The target was the heme-degrading monooxygenase HmoA from Thermoactinomycetaceae.

Target sequence: MYQVNNRIRVDSRDHMGELVERFRQAPERMKKVPGFVSFRLLQAEDGTHLVAETVFESKEDFIRWTESEHFAQAHGERKEQQTRNPATEGFEVLIP

Starting minibinder sequence: SSPAERRRALIEANVVINEAIMGMDDKEIKAFMGAVREAVEKGMSERETIAAVKRAAPMLGKAELEEIWDAVRVFQEARRQ

Here is the predicted structure of the unmutated complex.
Amino acid sequence: MYQVNNRIRVDSRDHMGELVERFRQAPERMKKVPGFVSFRLLQAEDGTHLVAETVFESKEDFIRWTESEHFAQAHGERKEQQTRNPATEGFEVLIP
Amino acid sequence: SSPAERRRALIEANVVINEAIMGMDDKEIKAFMGAVREAVEKGMSERETIAAVKRAAPMLGKAELEEIWDAVRVFQEARRQ
């Protein structure tokens, strides 16, 4: 299993409300995505951002998902090192 | 930038786009992706891109639009290569 955390900055209370409402349907919409396992939306305690937790059966499924309906291929880097970009992080799930 | 850095940037840019569309229905996705594709293909500026994407997807907040511009810029750079 492979988890991706994406940090989403919140502009205002109205923006947070829109984000929550928009993502409410994400688990249902993502069911058709090969290898999708689960989605959770978290709010940081300080209220500055949300974290979208998306779980896939494998990193390859995550990479394939990032390339669907997009402009450039990222294939060939299945064993990518952990990124230094704090907005998006990937994790191998050791205990589900 | 190195080839590995470019690949990582593409993955992150695609995550930004995919996260945005996770919260959209099919009609919203078509409008949003149309604006993004146009911005990439035409090499639109930051200001032009944010305006076009905001028109196509009015529900997007300012921080989201900034991240979408960062992604569009990555796609524009990849297209030149």
């Amino acid at each position: 299993m492979y988890q991706v955390n994406n940090r989403i900055r919140v502009d205002s209370r109205d923006h947070m409300g829109e984000l929550v409402e928009r993502f409410r349907q994400a688990p249902e919409r993502m069911k058709k995505v090969p290898g999708f396992v689960s989605f959770r939306l978290l709010q940081a305690e300080d209220g500055t951002h949300l974290v979208a937790e998306t779980v896939f059966e494998s990193k390859e499924d995550f990479i394939r998902w990032t390339e669907s309906e997009h402009f450039a291929q990222a294939h060939g880097e299945r064993k990518e090192q952990q990124t230094r970009n704090p907005a998006t992080e990937g994790f191998e799930v050791l205990i589900p | 930038s190195s080839p590995a850095e470019r690949r990582r940037a593409l993955i992150e840019a695609n995550v930004v786009i995919n996260e945005a569309i996770m919260g959209m229905d099919d009609k919203e996705i078509k409008a949003f992706m149309g604006a993004v594709r146009e911005a990439v293909e035409k090499g639109m500026s930051e200001r032009e891109t944010i305006a076009a994407v905001k028109r196509a997807a009015p529900m997007l907040g300012k921080a989201e639009l900034e991240e979408i511009w960062d992604a569009v810029r990555v796609f524009q750079e990849a297209r030149r290569q």

All structures, and the binding outcomes drawn from their interfaces, were computed rather than measured.

## Mutant 1: Met24Asp + Lys62His

In the starting binder, the first template, loop residues Met24 and Lys62 made backbone hydrogen bonds to target Arg29 and Asp11, respectively. Binding after Met24Asp + Lys62His was predicted to be much weaker. The mutant could not be placed reliably on the target, so its contacts offered no explanation.

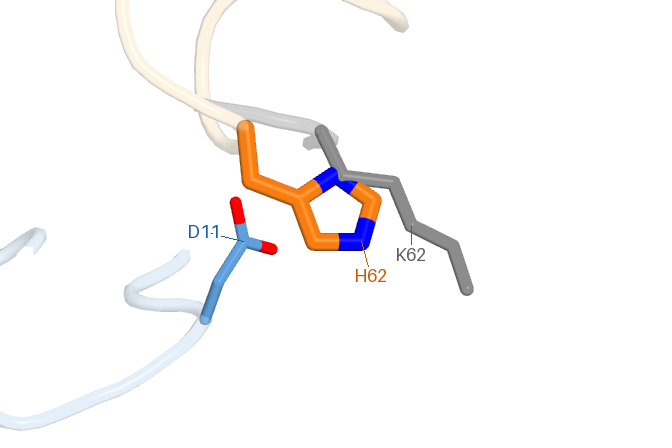
Lys62His overlaid on the template's pose near target Asp11, with the old side chain gray, the new one orange and the target blue. These views use one predicted model apiece and draw its polar contacts as dashes; the description keeps to bonds found in a majority of the models.

## Mutant 2: Gly23Thr + Ala63Ser

Binder Gly23 only grazed target Arg22, Phe23 and Arg29, while Ala63 contacted target Arg9 and bonded through its backbone to Asp11. Gly23Thr + Ala63Ser strengthened predicted binding to the target and became the template. Thr23 packed against target Arg22 and Phe23, and Ser63 added a hydrogen bond to target Asp11. Either the fuller packing or the extra bond may have helped.

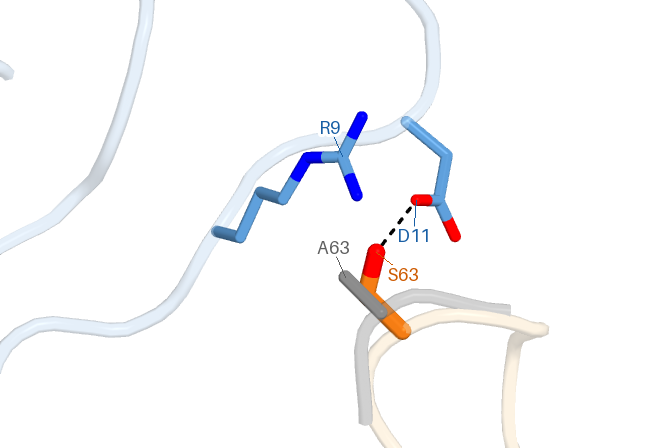
Ala63Ser beside target Arg9 and Asp11.

## Mutant 3: Glu19Thr

Glu19, in the binder's first helix, hydrogen-bonded to target Asn6 and lay against Asn6 and Phe23. Glu19Thr improved modelled binding and was carried forward. Threonine kept the bond and the Phe23 contact, suggesting that this partly nonpolar site preferred an uncharged side chain.

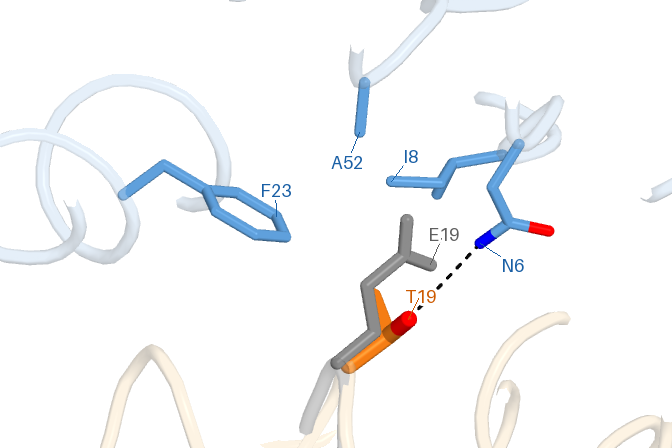
Glu19Thr among target Asn6, Ile8, Phe23 and Ala52.

## Mutant 4: Thr19Leu + Ile29Glu

Binder Thr19 engaged target Asn6 and Phe23, whereas Ile29, in the second helix, had no persistent partner. Binding after Thr19Leu + Ile29Glu was predicted to be stronger, and both replacements entered the template. Leu19 met target Asn6 without a hydrogen bond, and binder Thr23 gained one to target Arg22. Glu29 formed no lasting contact, making leucine the likelier contributor, although it was not tested alone.

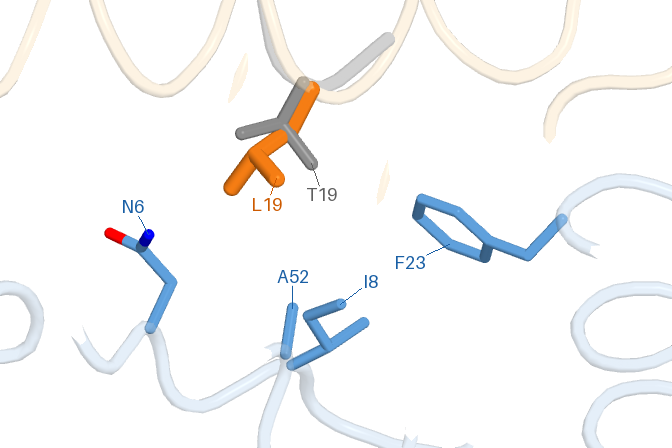
Thr19Leu among target Asn6, Ile8, Phe23 and Ala52.

## Mutant 5: Arg7Glu + Glu67Asp

Binder Arg7 rested on target Ala74 and Glu77, and binder Glu67 brushed target Arg9. Arg7Glu + Glu67Asp left predicted binding to the target essentially unchanged. Glu7 kept only the Ala74 contact, while Asp67 formed a salt bridge with target Arg9, so a loss and a gain may have cancelled.

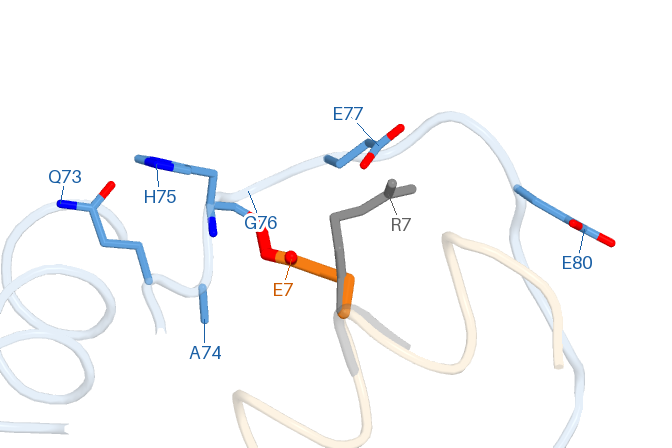
Arg7Glu near target Ala74 and Glu77.

## Mutant 6: Leu10Phe + Glu64Asp

Binder Leu10 skimmed the target loop from Ala72 to Ala74. Glu64, in the fourth helix, hydrogen-bonded to target His15 and formed a salt bridge with Arg22. Leu10Phe + Glu64Asp greatly weakened computed binding. Phe10 packed against target Phe71, Ala72 and Gln73, and Asp64 still held His15. However, target Arg22 lost both its salt bridge and its bond to binder Thr23, and binder Arg37 left target Phe71. Aspartate was plausibly too short, though phenylalanine may also have disturbed the loop.

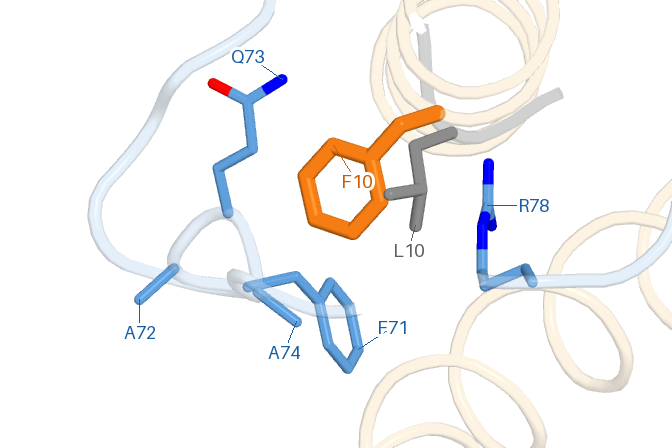
Leu10Phe beside target Phe71, Ala72 and Gln73.

## Mutant 7: Arg7Trp + Phe75Ile

Binder Arg7 contacted target Ala74 and Glu77, and binder Phe75 met target Phe71. Binding after Arg7Trp + Phe75Ile was predicted to be about the same. Trp7 switched to target Ile63, while Ile75 retained Phe71, suggesting that position 75 did not need an aromatic ring.

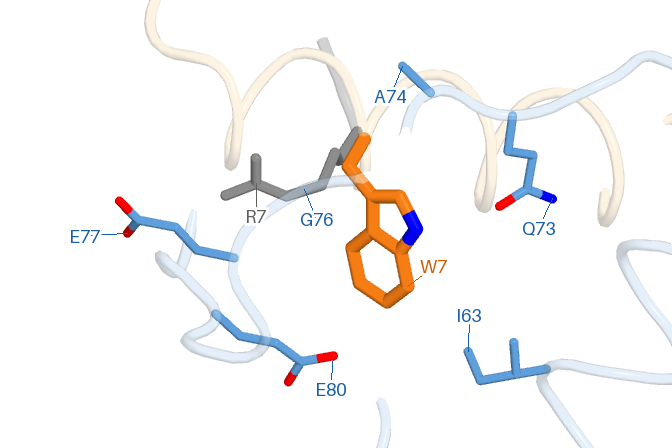
Arg7Trp with target Ile63, Ala74 and Glu77.

## Mutant 8: Ile11Tyr + Val15Met

Ile11 and Val15, a turn apart on the binder's first helix, both touched target Phe62. Ile11Tyr + Val15Met weakened modelled binding to the target. Both new residues kept Phe62 and reached target Thr88. Met15 also met target Trp65 and Thr66, while binder Asn14 lost its Thr66 contact, so the added bulk may have crowded this face.

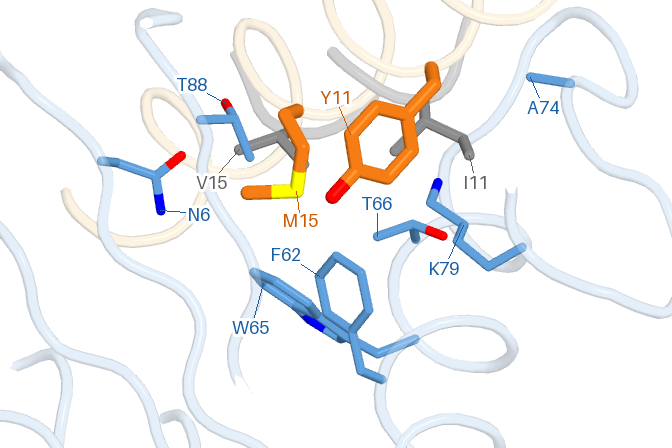
Ile11Tyr + Val15Met near target Phe62, Trp65, Thr66 and Thr88.

## Mutant 9: Arg6Gly + Arg8Met

Early in the first helix, binder Arg6 had no stable contact and Arg8 touched target Thr83. Arg6Gly + Arg8Met had no appreciable effect on predicted binding. Neither new residue held the target, the binder shifted, and its Ile11 reached target Thr66. Both arginines appeared dispensable.

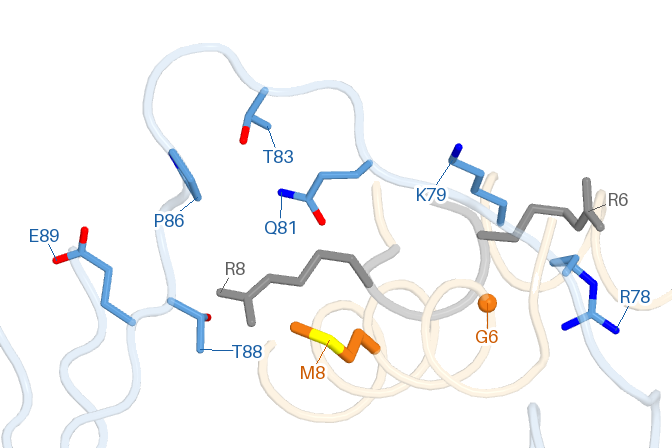
Arg6Gly + Arg8Met with target Gln81, Thr83 and Pro86.

## Mutant 10: Lys62Arg

Binder Lys62 hydrogen-bonded through its backbone to target Asp11. Binding after Lys62Arg was computed to be much the same. The bond persisted, as expected of a main-chain contact after a replacement that conserved charge.

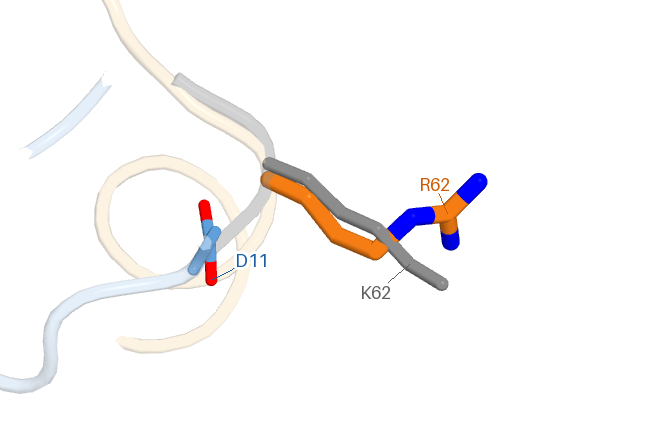
Lys62Arg beside target Asp11.

## Mutant 11: Arg7Gln

The template's Arg7 lay against target Ala74 and Glu77. Arg7Gln left modelled binding to the target about unchanged. Gln7 kept Ala74 and bonded to the backbone of target His75, apparently an even exchange.

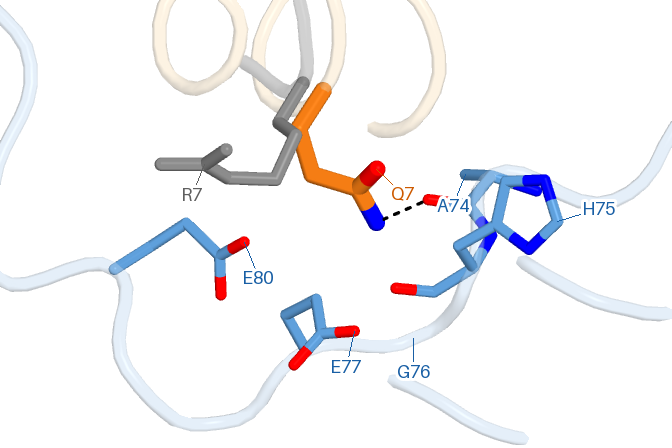
Arg7Gln near target Ala74, His75 and Glu77.

## Mutant 12: Ile11Leu + Phe75Met

Binder Ile11 and Phe75 contacted target Phe62 and Phe71, respectively. Ile11Leu + Phe75Met had no clear effect on computed binding. Both contacts survived, and binder Arg8 gained a salt bridge to target Glu80. The two rings seemed to accept other nonpolar partners of comparable size.

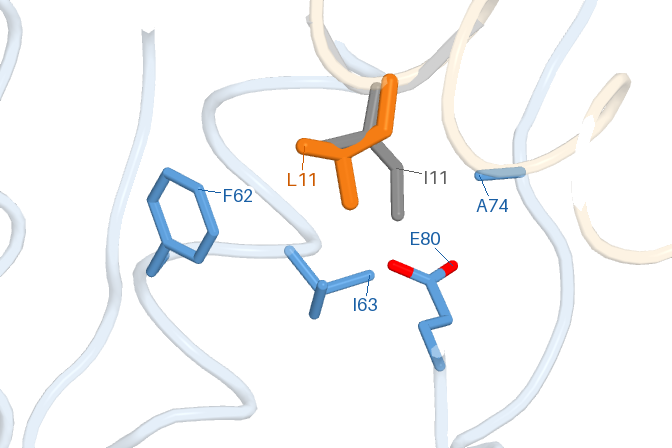
Ile11Leu beside target Phe62 and Ile63.

## Mutant 13: Arg8Met

Binder Arg8, which touched target Thr83, was here replaced alone. Binding after Arg8Met was predicted to be about the same. Methionine found no lasting partner, implying that the Thr83 contact contributed little.

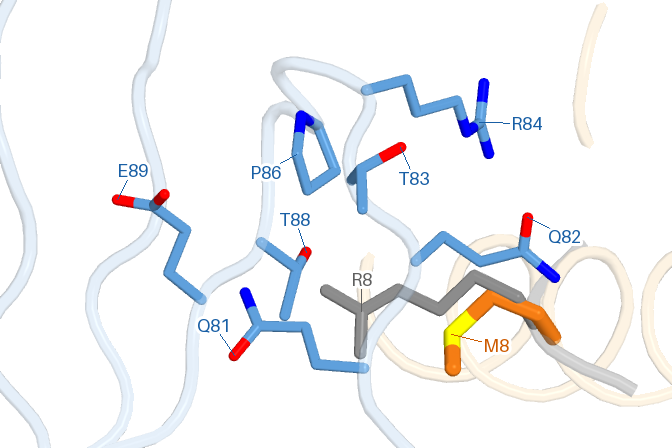
Arg8Met with target Gln81, Thr83 and Pro86.

## Mutant 14: Arg8Asp

This replacement reversed the charge of binder Arg8, next to target Thr83. Arg8Asp left predicted binding to the target effectively unchanged. Asp8 touched target Gln81, and elsewhere binder Glu29 approached the like-charged target Glu69. Charge at position 8 seemed unimportant.

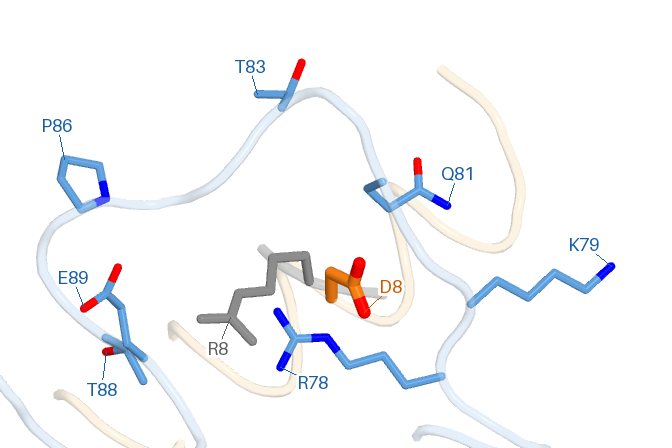
Arg8Asp near target Gln81 and Thr83.

## Mutant 15: Met22Pro + Val40Phe

Binder Met22 nestled among target Phe23, Met30, Phe39 and Trp65, its backbone bonded to Arg29, while binder Val40 touched target Phe71. Met22Pro + Val40Phe severely weakened modelled binding. The binder moved, Pro22 reached only target Ala26 and Met30, and binder Phe40 and Arg37 both lacked the Phe71 contact. Proline probably underfilled the hydrophobic pocket and strained the helix, although Phe40 may have shared responsibility.

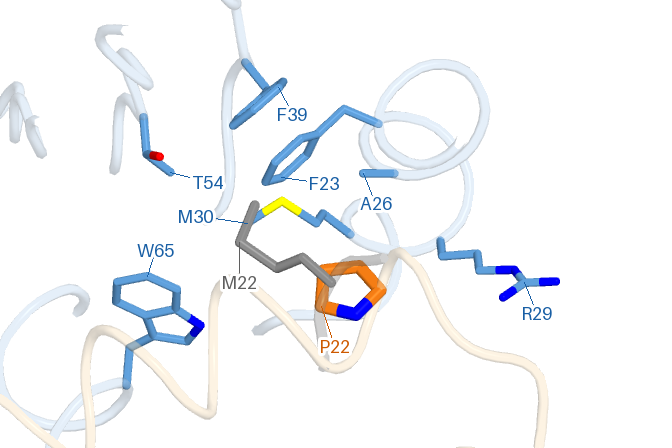
Met22Pro among target Phe23, Ala26, Met30, Phe39 and Trp65.

## Mutant 16: Leu19Gln

Binder Leu19 rested against target Asn6. Binding after Leu19Gln was predicted to be weaker. Gln19 added a hydrogen bond to Asn6 and contacts with target Ile8 and Phe23, so the contacts alone did not explain the decline. As with glutamate, burying a long polar side chain may have cost more than its bond returned.

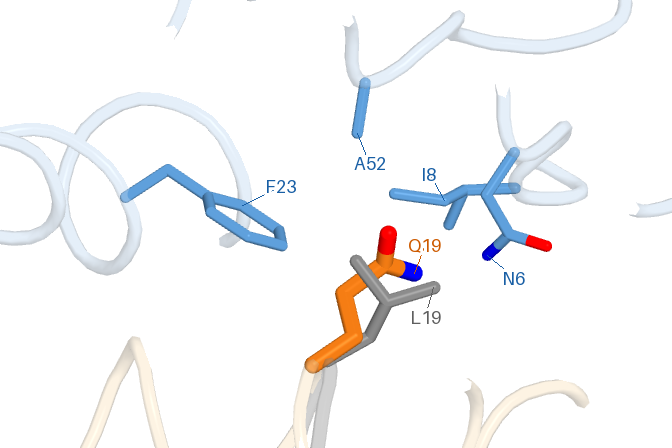
Leu19Gln among target Asn6, Ile8, Phe23 and Ala52.

## The best design and the target's preferences

Mutant 4 was the best design, carrying Glu19Leu + Gly23Thr + Ile29Glu + Ala63Ser, and was predicted to bind far better than the start.

Final sequence: SSPAERRRALIEANVVINLAIMTMDDKEEKAFMGAVREAVEKGMSERETIAAVKRAAPMLGKSELEEIWDAVRVFQEARRQ

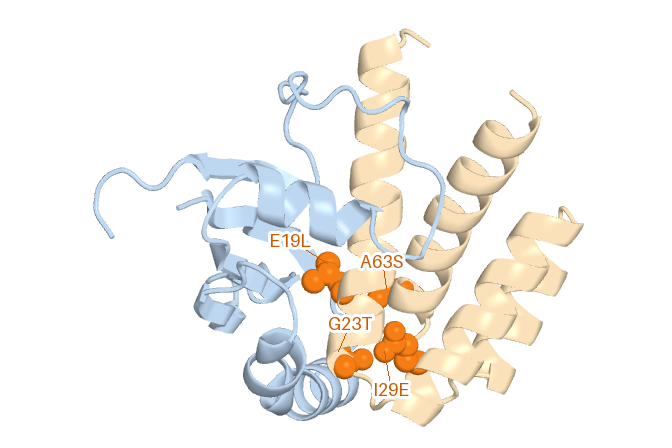
The final complex, with the target pale blue, the binder pale orange and side chains differing from the start as orange spheres.

The predictions favored a largely nonpolar face on the binder's first helix: moderately sized residues at 11 and 15 against target Phe62, leucine at 19, and methionine at 22 in the pocket containing target Trp65. Binder Met33, Val36, Arg37, Val40 and a nonpolar residue at 75 surrounded target Phe71. The favored polar contacts joined binder Thr23 and Glu64 to target Arg22, Ser63 to target Asp11, and Glu66 to target Arg9.

Binder positions 7 and 8 tolerated varied chemistry without predicted gain. The models disfavored long polar residues at 19 and, on the evidence of paired replacements only, extra bulk at 11 and 15, Pro22 with Phe40, Phe10 with Asp64, and Asp24 with His62.